# Designing a minibinder against a TrpR-like protein

The site on the TrpR-like protein (YerC/YecD) from Candidatus Gottesmanbacteria mixes oily and charged surfaces. Its helices present phenylalanine, methionine and small aliphatic side chains close to lysine, arginine and acidic ones. A binder has to cover nonpolar surface while leaving charged groups either water or a partner.

Target sequence: MTQVSRRLINKKTHDRIYKLFISGLIGCNSFTLTSSVIEDLLTPTEQVMLAKRFSIAYMLLEGYDYRTISSILRVSSATINAVATTLHIGGSGLRSIVMSIKKDEKMKEFVDEFSDALQDMIASARGQNWSASKKMLWQARKDRQKAF

The binder has 67 residues and meets the target through two helices and their connecting loop.

Starting design: HEEEEEEEEMERNLEQLEYLMEKGKREFGNSPKQALVHFLINVDLKEAKADLEKELAESRKRRKAKQ

In silico complex, binder last:
């Protein structure tokens, strides 16, 4: 939980601080640099909250229901509602990122595999094991990866 | 028997998470495109992996205590 000082800063100083932060984000042009900057700025808990809010937004825009989102991401319905409200009121940045993911075939595949992996974990916890065909496909993929 | 199958399923799920982390690094690790998205997904993968590792360790401990 983040607290803001009660002392007001003038608008000019606030705008400069914000612009500096945004300029830093624009400069994050690789996983390694992005990871280093975020890990320097945020606590591990803040990083998890950020990642979960992004995943909630993605899943809401893909049409997943709250129960599924809550189970997969282990978040409260209140947290999901907060993200849904952001998307309803505006959410143009989040919508743009999600659309960018859908246009990138490799990124779309990666995000879909991530969602499937989390859903499989939930299914396993409920006694719903992987199908035989899914196990075969995963094993074949794993065997190809180890060969390299 | 069911306990061993349950642990094997957890192990397969854990290996899938590890596979995805490696895939993300290979496919997007040096790409400026969508670096933030890759980072955020990787944070979720790490959290899921840690949770599953804890659950698997607890299951193995319970099974050994029965022996």
């Amino acid at each position: 939980m983040t607290q803001v000082s009660r002392r007001l800063i003038n608008k000019k100083t606030h705008d400069r601080i914000y612009k500096l932060f945004i300029s830093g984000l624009i400069g994050c042009n690789s996983f390694t640099l992005t990871s280093s900057v975020i890990e320097d700025l945020l606590t591990p808990t803040e990083q998890v909250m950020l990642a979960k809010r992004f995943s909630i937004a993605y899943m809401l825009l893909e049409g997943y229901d709250y129960r599924t989102i809550s189970s997969i991401l282990r978040v409260s319905s209140a947290t999901i509602n907060a993200v849904a409200t952001t998307l309803h009121i505006g959410g143009s940045g989040l919508r743009s990122i999600v659309m960018s993911i859908k246009k990138d075939e490799k990124m779309k595949e990666f995000v879909d595999e991530f969602s499937d992996a989390l859903q499989d974990m939930i299914a396993s916890a409920r006694g719903q094991n992987w199908s035989a065909s899914k196990k075969m496909l995963w094993q074949a993929r794993k065997d190809r990866q180890k060969a390299f | 028997h069911e306990e061993e199958e349950e642990e094997e399923e957890m192990e397969r799920n854990l290996e899938q998470l590890e596979y995805l982390m490696e895939k993300g690094k290979r496919e997007f690790g040096n790409s400026p495109k969508q670096a933030l998205v890759h980072f955020l997904i990787n944070v979720d993968l790490k959290e899921a992996k840690a949770d599953l590792e804890k659950e698997l360790a607890e299951s193995r401990k319970r099974r050994k205590a029965k022996q």

All structures and binding effects described here are computed predictions, not measurements. Each design is made from the best design so far and compared with it, and substitutions carry forward only where stated.

## The loop and the face of helix 2

The first design combines S31N and V43R. In the loop, Ser31 grazes target Asn29 and Ser30, while Val43 of helix 2 rests against target Val48 and Ala51. The result is expected to be a weaker binder. Asn31 stays peripheral and Arg43 adds target Gln47, but binder Glu47 loses its salt bridge to target Lys52. The new positive charge may disturb that pair, though the substitutions are not tested separately.

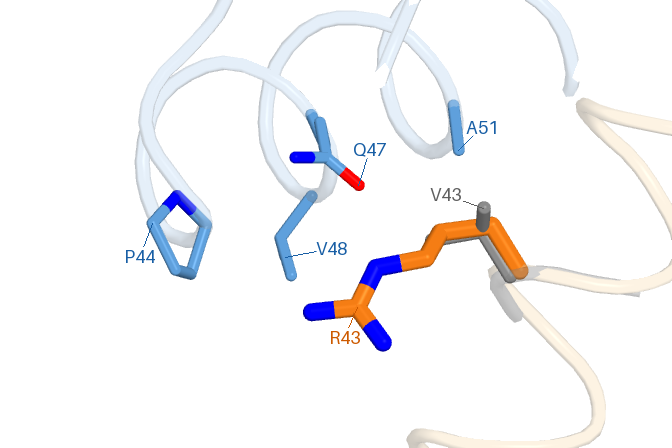
V43R near target Gln47, Val48 and Ala51, with the old side chain gray, the new one orange and target residues blue. Dashes in these pictures mark polar contacts in a single prediction; a bond that most other predictions lack is treated as absent in the text.

A48R replaces a helix 2 alanine that touches target Met121. A weaker binder is expected. Arg48 reaches target Leu118 and hydrogen-bonds to the backbone of target Ile72, but lies close to target Arg74. Repulsion plausibly outweighs the gains, and hydrogen bonds to target Ser100 and Ser124 also disappear.

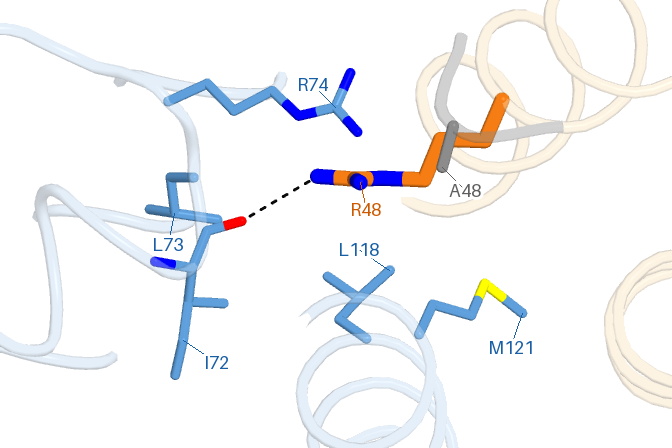
A48R among target Ile72, Arg74, Leu118 and Met121.

V37S alters a helix 2 valine lying against target Phe54, Ile101 and Met107. Predicted binding is about the same. Ser37 gives up only the methionine contact, which suggests that a smaller polar group is tolerated here.

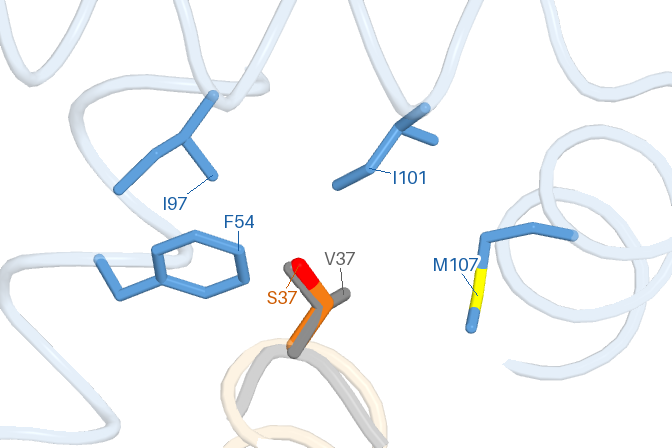
V37S beside target Phe54, Ile101 and Met107.

S31Y and E55K change the loop serine that skims target Asn29 and Ser30, and a helix 2 glutamate with no lasting target contact. This design is expected to be a stronger binder, and both substitutions carry forward. Tyr31 hydrogen-bonds to target Asp104 and leans on target Met107, while binder Glu47 gains a salt bridge to target Arg74. Lys55 finds no steady partner, so the tyrosine's reach is a plausible explanation, but the charge reversal may also contribute.

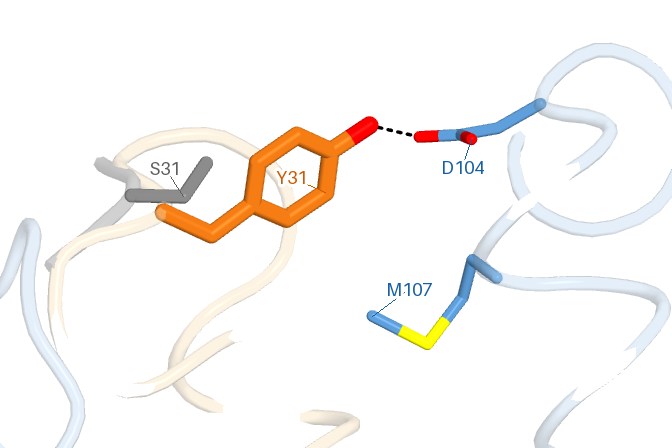
S31Y with target Asp104 and Met107.

## Where the helices meet target Phe110

I41D puts an acid in place of the helix 2 isoleucine that contacts target Phe110 and Phe114. The expectation is a far weaker binder, and no reliable complex emerges. The likely cost is stripping water from a carboxylate between aromatic rings that cannot balance its charge.

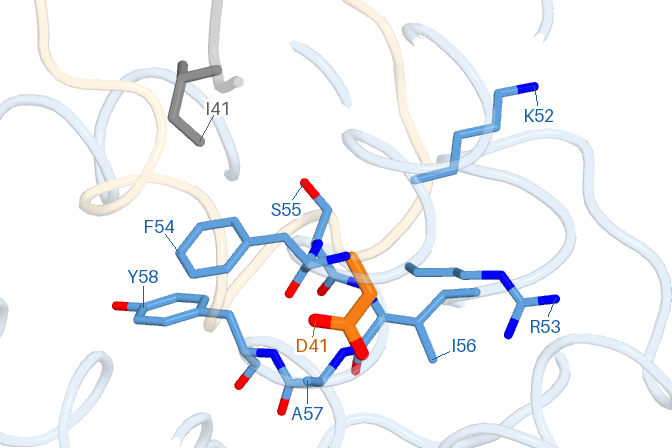
I41D laid onto the earlier design's pose, with target Lys52 through Tyr58.

On helix 1, L20Q replaces a leucine lying along target Glu113. This design is expected to bind far more weakly. Gln20 keeps that neighbor and also touches target Phe110, so lost contacts do not explain the drop. A polar amide may be costly to shield from water here.

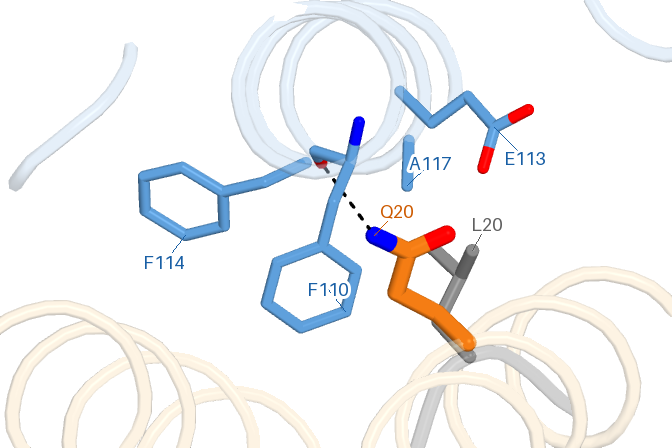
L20Q near target Phe110, Glu113, Phe114 and Ala117.

## From the loop along helix 2

G24Y, P32W and A48W introduce aromatic rings. Gly24 of helix 1 brushes target Phe110, Pro32 of the loop brushes target Asn29, and Ala48 contacts target Met121. A far weaker binder is predicted, with no dependable placement on the target. Crowding is a reasonable guess, although it cannot be assigned to any one ring.

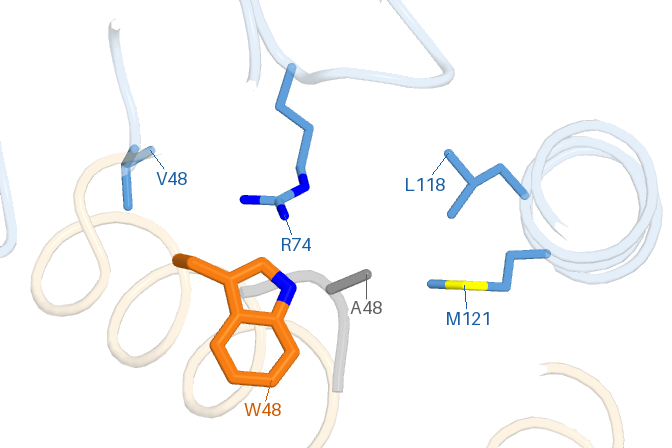
A48W laid onto the earlier design's pose, with target Val48, Arg74, Leu118 and Met121.

Q34H comes with E47I. In the loop, Gln34 hydrogen-bonds to the backbone of target Ser100 and touches target Ile101 and Met107. Glu47 contacts target Val48 and pairs with target Lys52 and Arg74. Expected binding is essentially unchanged, and neither substitution is kept. His34 loses the hydrogen bond but adds target Asp104, and Ile47 retains only the valine contact. Either the salt bridges matter little or gains and losses cancel.

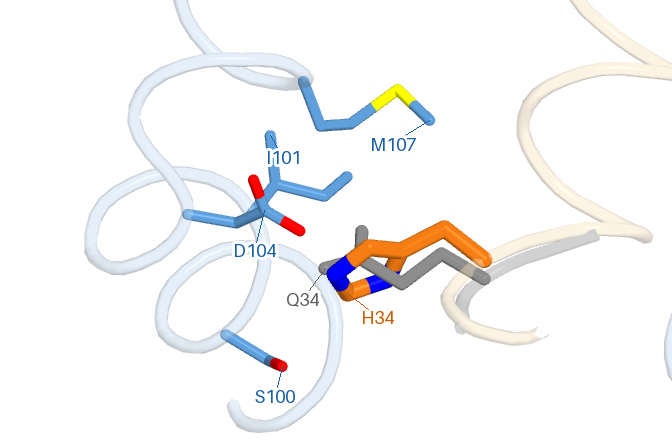
Q34H beside target Ser100, Ile101, Asp104 and Met107.

Another design carries P32S, F39Y and L40V. Pro32 lies at the edge of target Asn29. On helix 2, Phe39 nestles among target Phe31, Thr34, Ser35 and Ile38, and Leu40 meets target Leu50, Ala51 and Phe54. The design is expected to be a much weaker binder, and its pose is uncertain. An added hydroxyl, a shortened side chain or a looser loop could each spoil the fit.

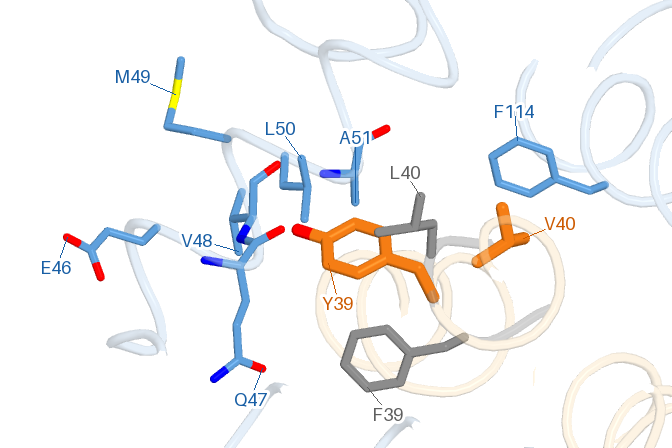
F39Y and L40V laid onto the earlier design's pose, with target Glu46 through Ala51 and Phe114.

L52M exchanges the helix 2 leucine touching target Met121 for a more flexible side chain of similar size. Binding is predicted to be far weaker, and the complex cannot be modelled with confidence. The contacts do not explain so large an effect.

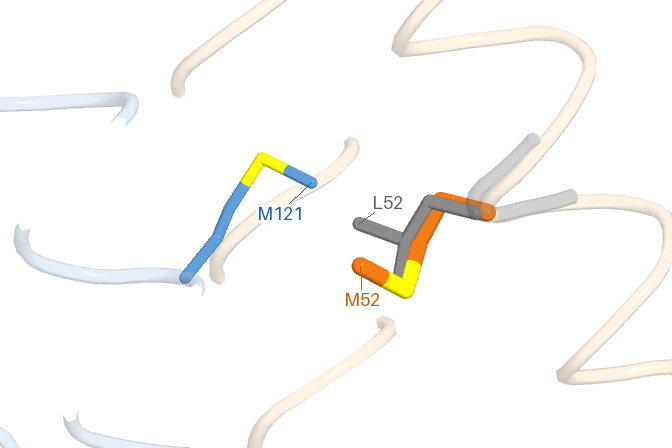
L52M laid onto the earlier design's pose, beside target Met121.

F39V and L52A shrink the phenylalanine set against target Phe31 and Ile38, and the leucine next to target Met121. A far weaker binder is expected, with no well-defined bound arrangement. Both substitutions remove nonpolar surface, which probably leaves the packing incomplete.

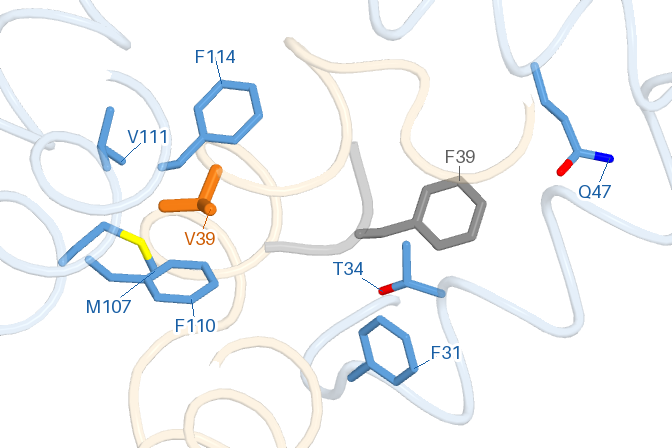
F39V laid onto the earlier design's pose, with target Phe31, Thr34, Phe110 and Phe114.

D44L replaces an aspartate on helix 2 that sits against target Ala51 and Phe114 and hydrogen-bonds to target Ser55. The design is expected to be a stronger binder and becomes the best design so far. Leu44 keeps the nonpolar neighbors and gives up the hydrogen bond, while binder Leu20 gains target Phe110. That bond probably does not repay the cost of burying a charge.

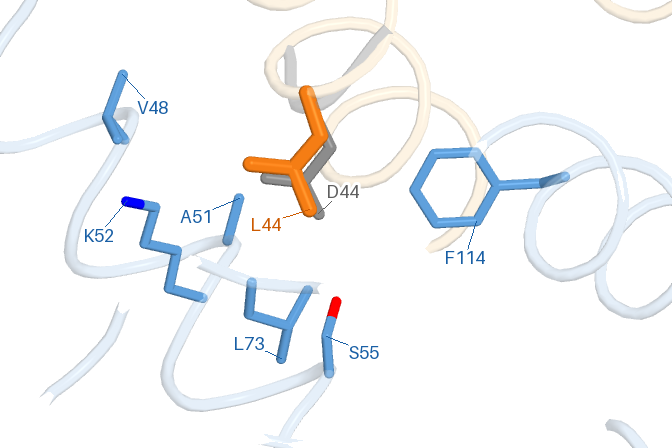
D44L among target Ala51, Lys52, Ser55 and Phe114.

## The rim of the interface

E15L and L52F change a helix 1 glutamate without a steady target partner and the leucine beside target Met121. The prediction is a weaker binder. Leu15 finds no partner either, Phe52 keeps the methionine contact, and binder Glu27 loses its salt bridge to target Lys106. The local contacts offer no clear cause.

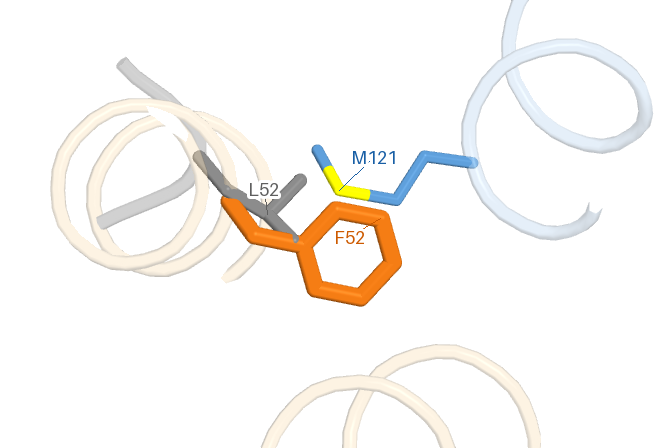
L52F next to target Met121.

F28H, L36F and K55G are made together. Phe28 of helix 1 lies against target Lys106, Met107 and Phe110. On helix 2, Leu36 just reaches target Thr34, and Lys55 sits near the like charge of target Arg74. This combination is expected to be a far weaker binder and yields no trustworthy pose. Possible causes include a more polar ring at 28, extra bulk at 36 and a helix loosened by glycine.

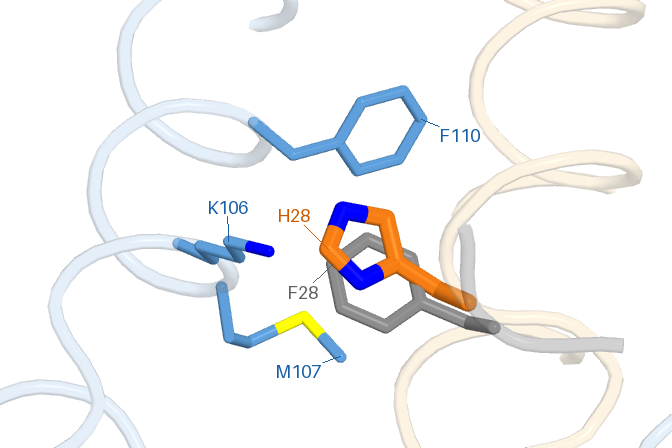
F28H with target Lys106, Met107 and Phe110.

Q16R, Q34W and N42Y span helix 1, the loop and helix 2. Gln16 makes only glancing contact with target Ala117 and Trp130. Gln34 hydrogen-bonds to target Ser100 and touches target Ile101 and Met107, and Asn42 meets target Phe31. A stronger binder is expected, and all three substitutions carry forward. Arg16 forms a salt bridge with target Asp120. Trp34 covers the glutamine's old neighbors and hydrogen-bonds to target Asp104, a bond that binder Tyr31 loses. Tyr42 stays against target Phe31. Charge pairing and broader aromatic packing may both help, but their shares are unknown.

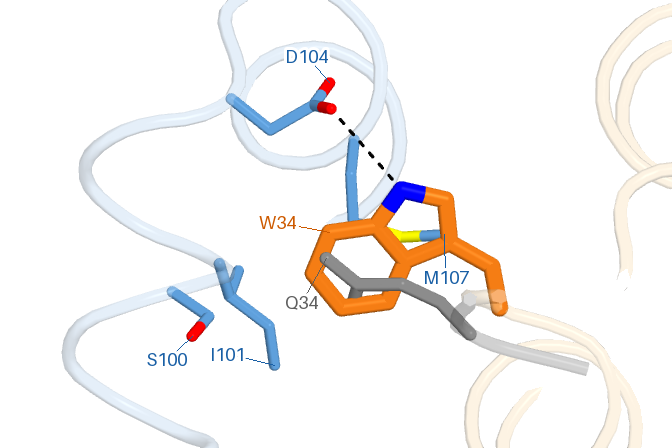
Q34W among target Ser100, Ile101, Asp104 and Met107.

## The contact face of helix 1

R16N and L17F replace the arginine paired with target Asp120 and the leucine resting on target Met121. The design is expected to bind much more weakly. Asn16 loses the salt bridge and only grazes target Ala117, while Phe17 keeps the methionine contact. Binder Lys23 also parts from target Glu109. The larger ring may shift helix 1, so the lost charge need not be the cause.

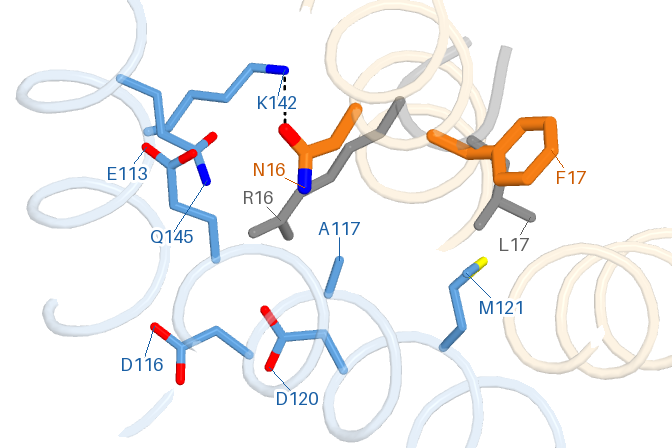
R16N and L17F near target Ala117, Asp120 and Met121.

L17R, F28V and L45Q alter nonpolar contacts: Leu17 with target Met121, Phe28 with target Lys106, Met107 and Phe110, and Leu45 of helix 2 with target Phe114. The expected result is a far weaker binder. Arg17 turns to the backbone of target Ala117, Val28 moves to target Ser30 and Phe31, and Gln45 holds an amide against target Phe114. Together they probably cover the oily surface less well.

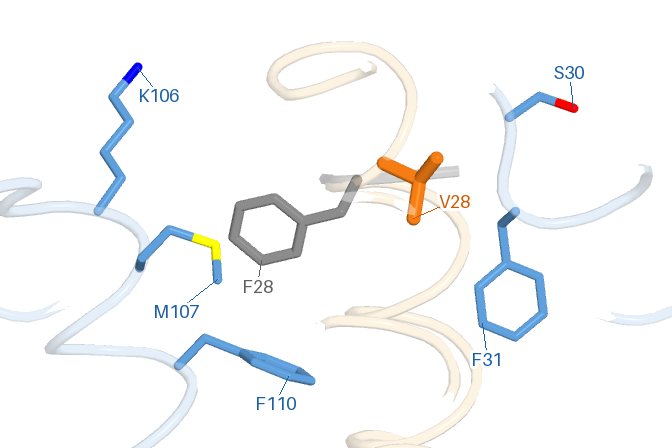
F28V with target Ser30, Phe31, Lys106, Met107 and Phe110.

## The central pocket and its flanks

L44F enlarges the leucine lodged among target Ala51, Lys52 and Phe114. It is expected to give a weaker binder. Phe44 reaches target Leu73 and Leu118 but leaves target Ala51, and binder Glu47 loses its salt bridge to target Lys52. Since leucine outranks both aspartate and phenylalanine, the pocket seems to select for shape as well as nonpolar character.

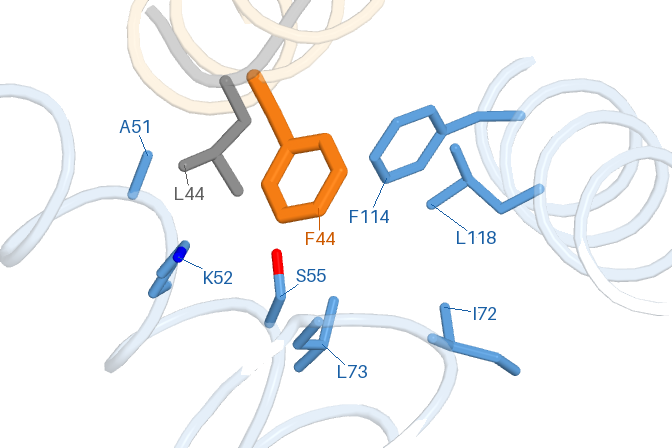
L44F among target Ala51, Lys52, Leu73, Phe114 and Leu118.

R16M, L17V and A35S change the arginine paired with target Asp120, the leucine on target Met121 and a helix 2 alanine touching target Ser30. A binder of similar strength is expected, and the substitutions are not kept. Met16 lies against target Trp130 and Trp138, Val17 scarcely reaches target Met121, and Ser35 hydrogen-bonds to target Thr34 and the backbone of target Cys28. These new contacts may offset the lost salt bridge and reduced packing.

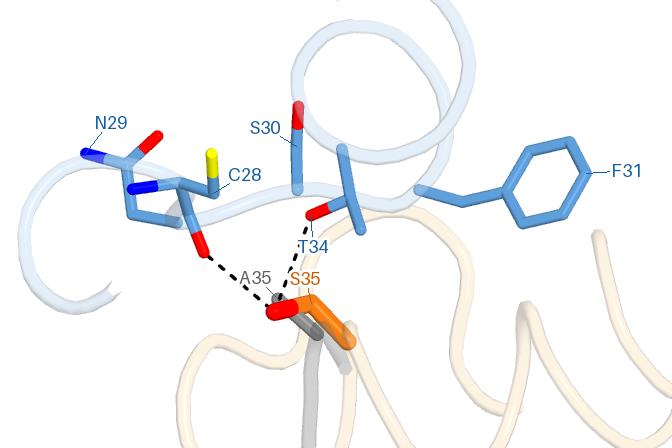
A35S beside target Cys28, Ser30 and Thr34.

## The whole interface

The best design overall carries Q16R, S31Y, Q34W, N42Y, D44L and E55K. It is expected to be a far stronger binder than the starting design, and its interface is predicted with confidence.

Final sequence: HEEEEEEEEMERNLERLEYLMEKGKREFGNYPKWALVHFLIYVLLKEAKADLEKKLAESRKRRKAKQ

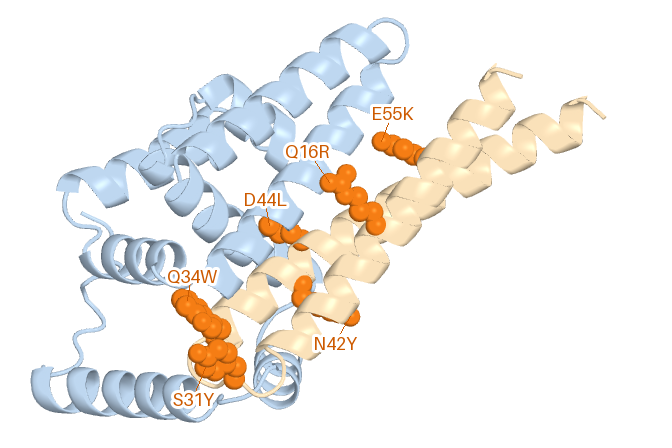
The final complex, with the target pale blue, the binder pale orange and side chains that differ from the start as orange spheres.

The predictions favor a closely fitted nonpolar face over target Ala51, Phe110, Phe114 and Met121. Single substitutions give the clearest support to binder Leu20, Ile41, Leu44 and Leu52, and to alanine over arginine at 48. Binder Phe28, Phe39, Leu40 and Leu45 also look worth keeping, although that evidence comes only from combined substitutions.

Around this core, the favored combinations place aromatic side chains at binder positions 31, 34 and 42 and an arginine at 16 facing target Asp120. That arginine is replaceable in at least one combination, as is binder Glu47, and position 37 tolerates serine. The predictions disfavor acids at 41 or 44, a polar amide at 20, arginine at 48 beside target Arg74, and phenylalanine in place of leucine at 44.